Researcher: The target is the protein component of bacterial ribonuclease P: MRADVAAFCLKVWSATTPATPGRDRRLPRARILRRRPEFLAIRLKGGTQSGTQLKLNWRKQPRQDRRMAIVVPKACGNAVVRNRIKRWVREGWRNLQSDLVVGSDSVWIARPSAGKAGSEILRKEMIRLYQRAGLWLGGS

The starting binder is a nanobody, numbered sequentially along its chain: DVQLQASGGGSVQAGGSLRLSCVASQNISSFRIIGWYRQVPGSQRERVALIVDGRLNYAGSVEGRFTISRDNAKNSIYLQMNNLKPEDSAVYYCRATGSNDYWGQGTQVTVSS

Folding the sequences together gives this model.
Amino acid sequence: MRADVAAFCLKVWSATTPATPGRDRRLPRARILRRRPEFLAIRLKGGTQSGTQLKLNWRKQPRQDRRMAIVVPKACGNAVVRNRIKRWVREGWRNLQSDLVVGSDSVWIARPSAGKAGSEILRKEMIRLYQRAGLWLGGS
Amino acid sequence: DVQLQASGGGSVQAGGSLRLSCVASQNISSFRIIGWYRQVPGSQRERVALIVDGRLNYAGSVEGRFTISRDNAKNSIYLQMNNLKPEDSAVYYCRATGSNDYWGQGTQVTVSS
Repeated sequence: MRADVAAFCLKVWSATTPATPGRDRRLPRARILRRRPEFLAIRLKGGTQSGTQLKLNWRKQPRQDRRMAIVVPKACGNAVVRNRIKRWVREGWRNLQSDLVVGSDSVWIARPSAGKAGSEILRKEMIRLYQRAGLWLGGS
Repeated sequence: DVQLQASGGGSVQAGGSLRLSCVASQNISSFRIIGWYRQVPGSQRERVALIVDGRLNYAGSVEGRFTISRDNAKNSIYLQMNNLKPEDSAVYYCRATGSNDYWGQGTQVTVSS
């Protein structure tokens, strides 16, 4: 297992992706293709919102879907902890996506404290950061 | 700071119509999300009708019956509500959001059967 897989492994999820959010074993090949230029641009040139557990980089695109990636740095814990954070964020995002502005691209970056936060705290923080970014269509 | 003032609520019989207005204290034409939400006691606010990056976005329960519009010269957004049903009874809130998120204080709509 390569040491930096979690830091460089961006998984792209869209509104048209099937509702089953499990890990796709072929996603390490997205890492081999380096970084998708769109997601690199989000990290470098996008808007930013920061919270205690998570950081959001975002951009609006002229598209009808919504896409996300989750980056969990090694500082967040061992592989078990990092995979758990990824699952919590992806599952939370799947349940939020109908309330996001279409054409929004999101890169979520976990902070070390995310591993102890739990799925509900991470979900609420994603909503709060989307509200601050002006991307949240929900009422609360 | 942007102040939003909602008005136009009231009581109406089922099948009737109302028109809500929301006046902003300053220009809101650049805000990404503007529009209307509603809330019944004990429930979360729910989306009703929005203009999002210039595109119309309606909740399924109101599509075809409600029409959102805006008048940028008057810093106003409107909700024309036709064929009202008792389940449309709620406090209606206007919202404008961009880098900051602003809400009106609400206007009551009551639809009797």

Where does it sit?

Modeller: On the target's C-terminal stretch, with nearby Lys60 and Val101. The binder's CDR1 and CDR2 meet those two residues, while its framework residues Tyr37, Arg45 and Trp103 lie along the tail. All structures and effects here are predictions, with no binding measurements behind them. Each mutant is compared with its parent, the best design up to that point.

Researcher: What does R32M+S99G do?

Modeller: Arg32 in CDR1 rests against target Lys60, Val101 and Leu135 and hydrogen-bonds to the backbone of Ala133 and Gly134. Ser99 in CDR3 grazes target Arg132. Predicted affinity falls sharply, and no reliable pose emerges. Methionine cannot make arginine's hydrogen bonds, which may matter here.

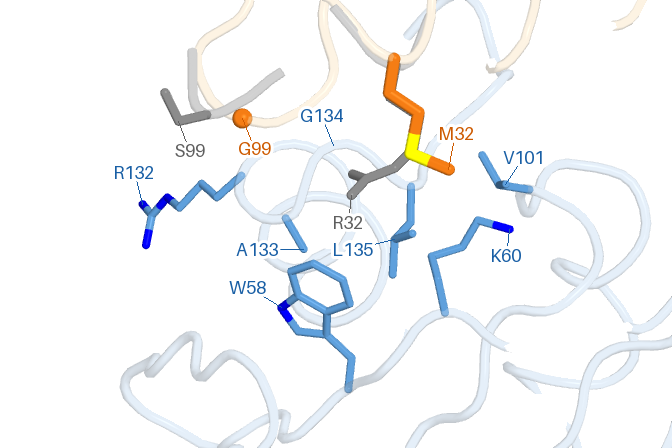
R32M+S99G near target Lys60, Val101 and Arg132, with old side chains gray, new ones orange and target residues blue. In every panel, a dashed line is a polar contact in that particular model; the discussion ignores those that don't recur across predictions.

Researcher: And R32M+D53M?

Modeller: Besides Arg32, this replaces Asp53 in CDR2, which forms a salt bridge with target Lys60. The calculation strongly disfavors the pair, leaving the binder's position uncertain. Two polar anchors disappear, perhaps without compensation in this parent.

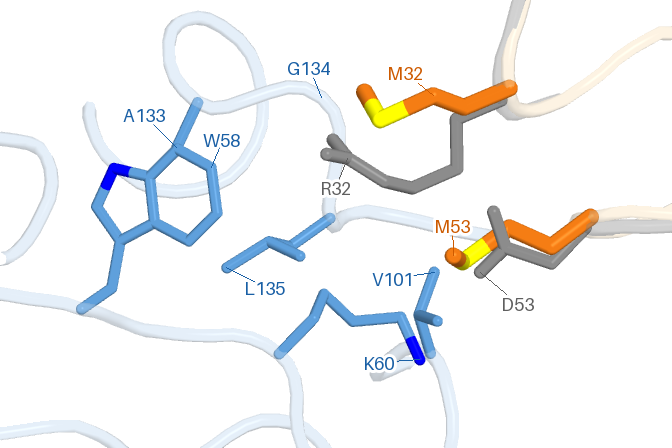
R32M+D53M beside target Trp58, Lys60 and Val101.

Researcher: What about R32Y+R55K+S99Y?

Modeller: Along with Arg32 and Ser99, this changes CDR2's Arg55, which brushes target Arg63, Gln64 and Val102. Predicted binding is much weaker, with no dependable complex. The tyrosines may be too bulky, but their effects cannot be separated from the lysine's.

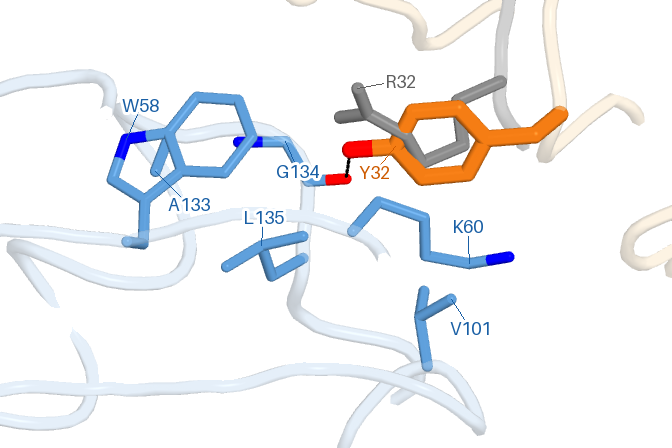
R32Y near target Lys60, Val101 and Leu135.

Researcher: How does T97S+D101N fare?

Modeller: Both are in CDR3. Thr97 lightly touches target Gln131 and Gly134, and Asp101 has no lasting contact. Predicted affinity rises, so this becomes the parent. Asn101 packs and hydrogen-bonds with target Gln131, Ser97 makes no stable contact, and Arg32 leaves target Leu135. The new amide pairing could explain the gain, though neither mutation appears alone.

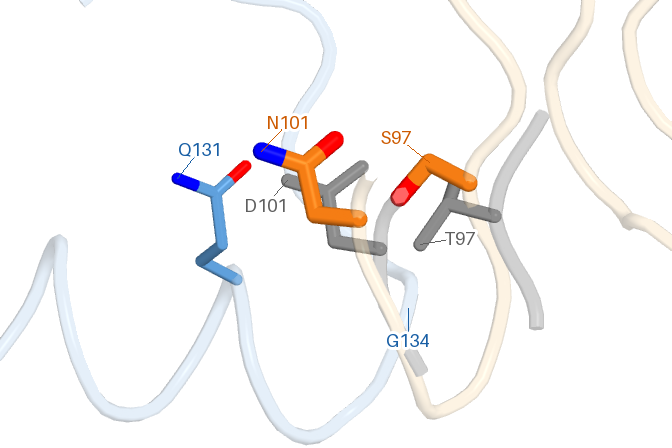
T97S+D101N with target Gln131 and Gly134.

Researcher: What happens with R32L+G98E+S99T?

Modeller: Arg32 still holds target Val101, Ala133 and Gly134. In CDR3, Gly98 bonds backbone to backbone with target Gly134, and Ser99 skims Arg132. The mutant is computed to be highly unfavorable and has no settled pose. Glutamate may crowd that close backbone approach, while leucine gives up arginine's hydrogen bonds.

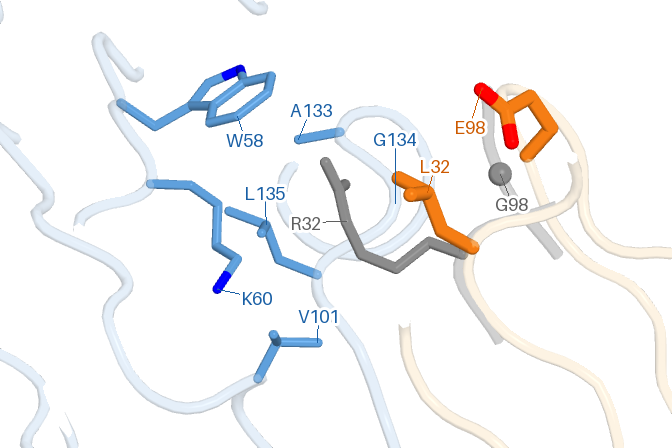
R32L+G98E near target Val101, Ala133 and Gly134.

Researcher: And R32F+I33Q+N101H?

Modeller: Arg32's neighbor Ile33 sits against target Val101 and Leu137, and Asn101 pairs with target Gln131. Predicted affinity falls steeply, without a credible placement. Putting polar glutamine against two hydrophobic side chains is one plausible cost among the three changes.

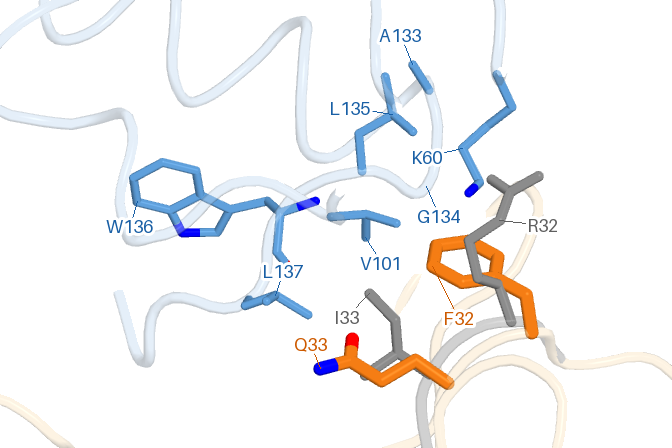
R32F+I33Q facing target Val101, Leu135 and Leu137.

Researcher: What of R32M+D53M+S99G?

Modeller: This gives up Arg32's bonds to the target backbone, Asp53's salt bridge to target Lys60 and Ser99's light touch on target Arg132. Predicted binding is stronger, and the mutant becomes the parent.

The pose shifts. Met32 nestles among target Trp58, Lys60, Val101, Ser104 and Leu135. Met53 lies against target Lys60 and Val102, its backbone bonding to Gln64, and Gly99 makes a backbone hydrogen bond with target Ala133. Binder Ser30 gains a bond to Lys60, Ile33 reaches Leu135 and Arg55 packs against Gln64, while Asn101 loses its packing with Gln131.

Flexible methionines probably suit this largely nonpolar patch, which includes the lysine's hydrocarbon stem. Both earlier pairs drawn from these mutations were disfavored, so the gain may need all three, the Ser97 and Asn101 background, or both.

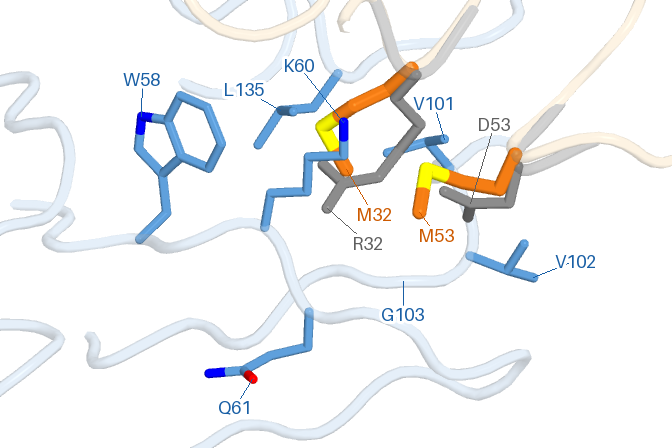
R32M+D53M with target Trp58, Lys60, Val101 and Val102, the old binder laid onto the new pose.

Researcher: How about M32L+R55E+N101D?

Modeller: Met32 fills the patch by target Trp58, Arg55 hydrogen-bonds to target Gln64, and Asn101 now leans on target Gly134. The calculation heavily disfavors this mutant and finds no convincing pose. Branched leucine may fit less well, and the two new negative charges could also contribute.

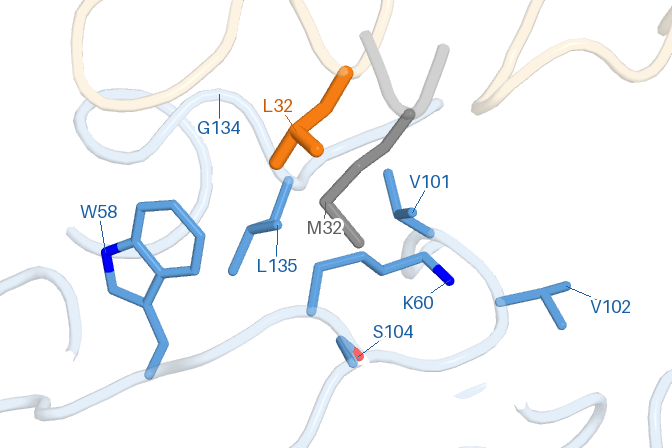
M32L among target Trp58, Lys60 and Val101.

Researcher: And G99S+N101R?

Modeller: Gly99 bonds to the backbone of target Ala133, with Asn101 against target Gly134. Predicted binding is far weaker, and the complex is poorly defined. The loop may need glycine's flexibility, or may lack room for arginine.

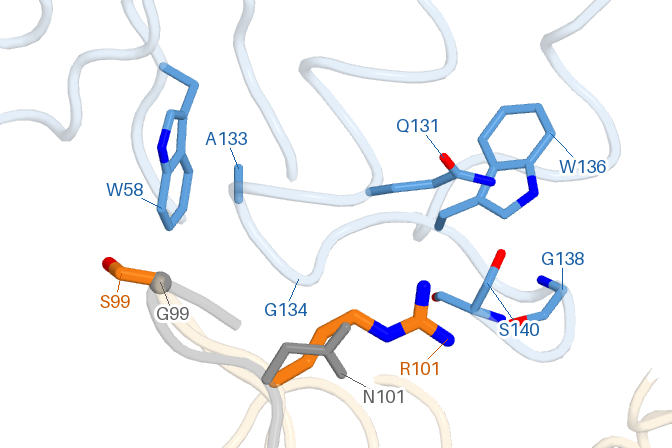
G99S+N101R near target Gln131, Ala133 and Gly134.

Researcher: What does M32I+R55T give?

Modeller: Met32 touches five target residues, including Ser104 and Leu135, and Arg55 both packs and bonds with target Gln64. Predicted affinity falls a long way. Ile32 keeps target Trp58, Lys60 and Val101 but misses Ser104 and Leu135, and Thr55 keeps only the hydrogen bond. Binder Val52 and Met53 lose Leu137 and Val102 respectively, although Asn101 gains a bond to the target's Ser140 backbone. The shorter side chains apparently loosen the packing.

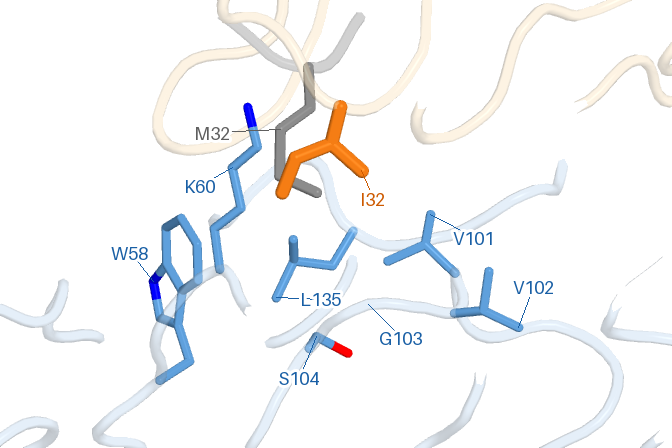
M32I with target Trp58, Val101, Ser104 and Leu135.

Researcher: What about I33R+G99Q+N101V?

Modeller: Ile33 contacts target Val101, Leu135 and Leu137, while Gly99 and Asn101 meet target Ala133 and Gly134. This is computed to be very unfavorable, with no trustworthy pose. A charge in that hydrophobic cluster is probably costly, though the CDR3 changes may share responsibility.

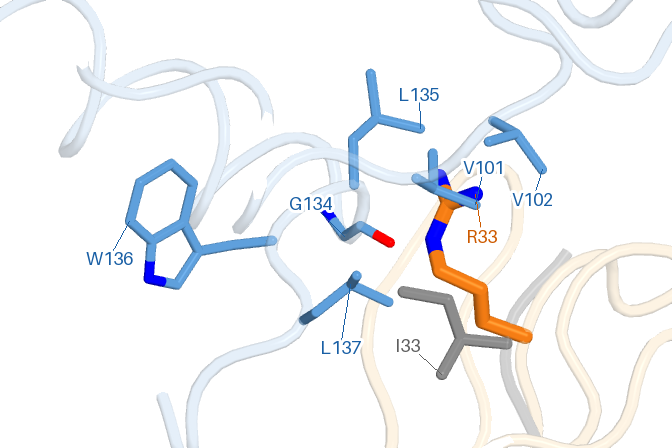
I33R facing target Val101, Leu135 and Leu137.

Researcher: And L50D+R55I+S97Y?

Modeller: Leu50 in CDR2 just reaches target Leu137, Arg55 holds target Gln64, and Ser97 now packs against target Gly134 and bonds to its backbone. Predicted binding is weaker, in a different pose. Tyr97 bonds to the backbone of target Gly92 and lies against Asn95, Leu96 and Ile127. Ile55 grazes target Gln131, and Asp50 comes near the like charge of target Asp99. Tyrosine may not fit serine's place, and the new arrangement probably carries some repulsion.

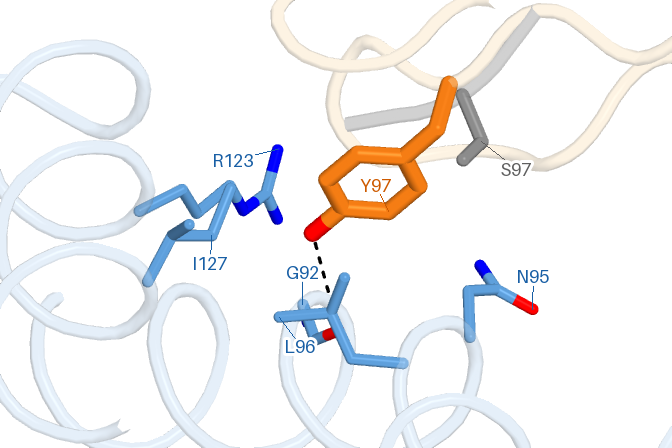
S97Y with target Gly92, Asn95, Leu96 and Ile127, the old binder laid onto the new pose.

Researcher: How does L50F+S97R do?

Modeller: It enlarges the same two residues, Leu50 beside target Leu137 and Ser97 against target Gly134. Predicted affinity falls markedly, and the binder has no clear placement. As with tyrosine, a large residue at 97 may push CDR3 off the target backbone, though phenylalanine's part is unknown.

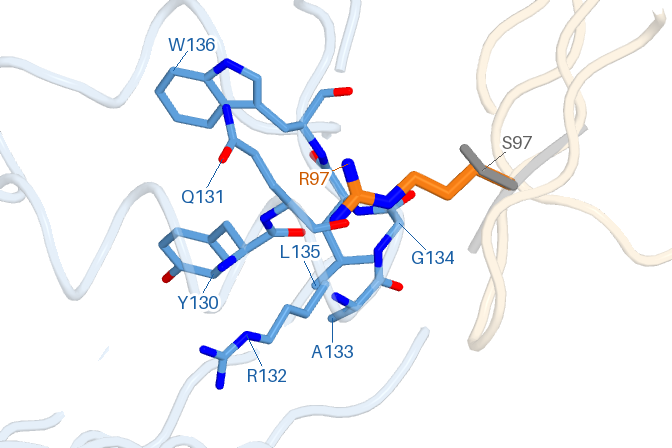
S97R near target Ala133, Gly134 and Leu135.

Researcher: What about I33V+R95K?

Modeller: Ile33 sits in its hydrophobic cluster, and CDR3's Arg95 hydrogen-bonds to the backbone of target Trp136, Gly138 and Ser140. The pair is strongly disfavored by the calculation. Val33 loses target Leu135, and Lys95 bonds only to Trp136. Binder Arg45 and Asn101 also release Gly139 and Gly134 respectively. Valine seems too short, and lysine probably cannot span the tail as arginine's broad guanidinium group does.

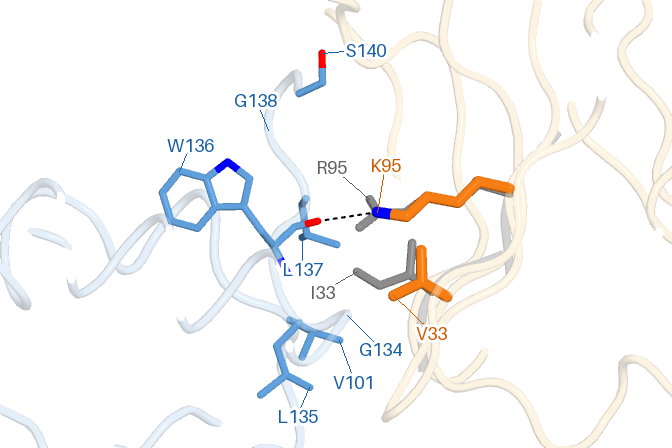
I33V+R95K with target Leu135, Trp136, Gly138 and Ser140.

Researcher: And M32Q+N101H?

Modeller: Met32 occupies the patch between target Trp58, Val101 and Leu135, and Asn101 touches target Gly134. Predicted binding is much weaker, with the pose unresolved. Glutamine has about methionine's length but a polar tip, which may suit the patch poorly. Histidine could contribute too.

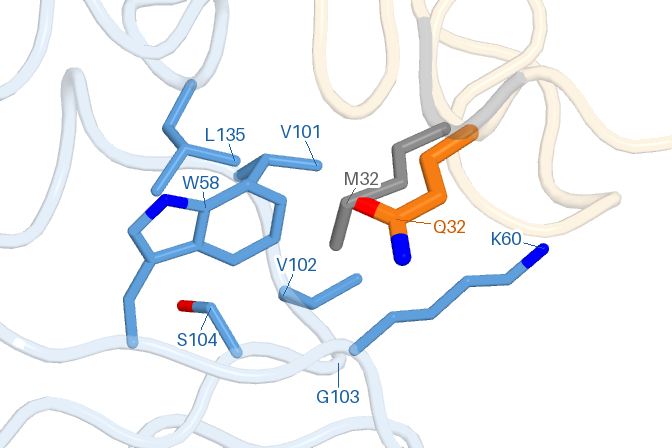
M32Q near target Trp58, Val101 and Leu135.

Researcher: Which design is best overall?

Modeller: The one carrying R32M+D53M+T97S+S99G+D101N. Its predicted binding is far stronger than the starting design's, and its interface is modelled with confidence.

Its sequence is: DVQLQASGGGSVQAGGSLRLSCVASQNISSFMIIGWYRQVPGSQRERVALIVMGRLNYAGSVEGRFTISRDNAKNSIYLQMNNLKPEDSAVYYCRASGGNNYWGQGTQVTVSS

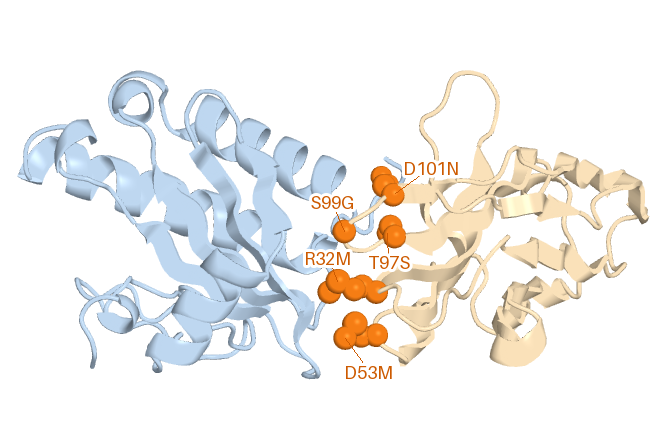
The final complex, with the target pale blue, the binder pale orange and side chains that differ from the start as orange spheres.

Researcher: What does this target want from a binder?

Modeller: The predictions favor nonpolar packing beside a run of hydrogen bonds to the target backbone. Binder Met32 and Met53 supply flexible side chains around target Trp58, Lys60 and Val102, while Ile33 and Val52 cover target Val101 and Leu137. Small Ser97, Gly98 and Gly99 let CDR3 approach target Ala133 and Gly134, with neutral Asn101 alongside. Binder Arg95, Tyr37, Arg45 and Trp103 hold the tail, and Arg55 reaches target Gln64.

In this pose, the predictions argue against branched or polar replacements at 32, shorter or polar ones at 33, bulk at 97 to 99, and lysine at 95. Every mutant combines changes, so these preferences are inferences, and the methionines are favored only alongside the remodelled CDR3.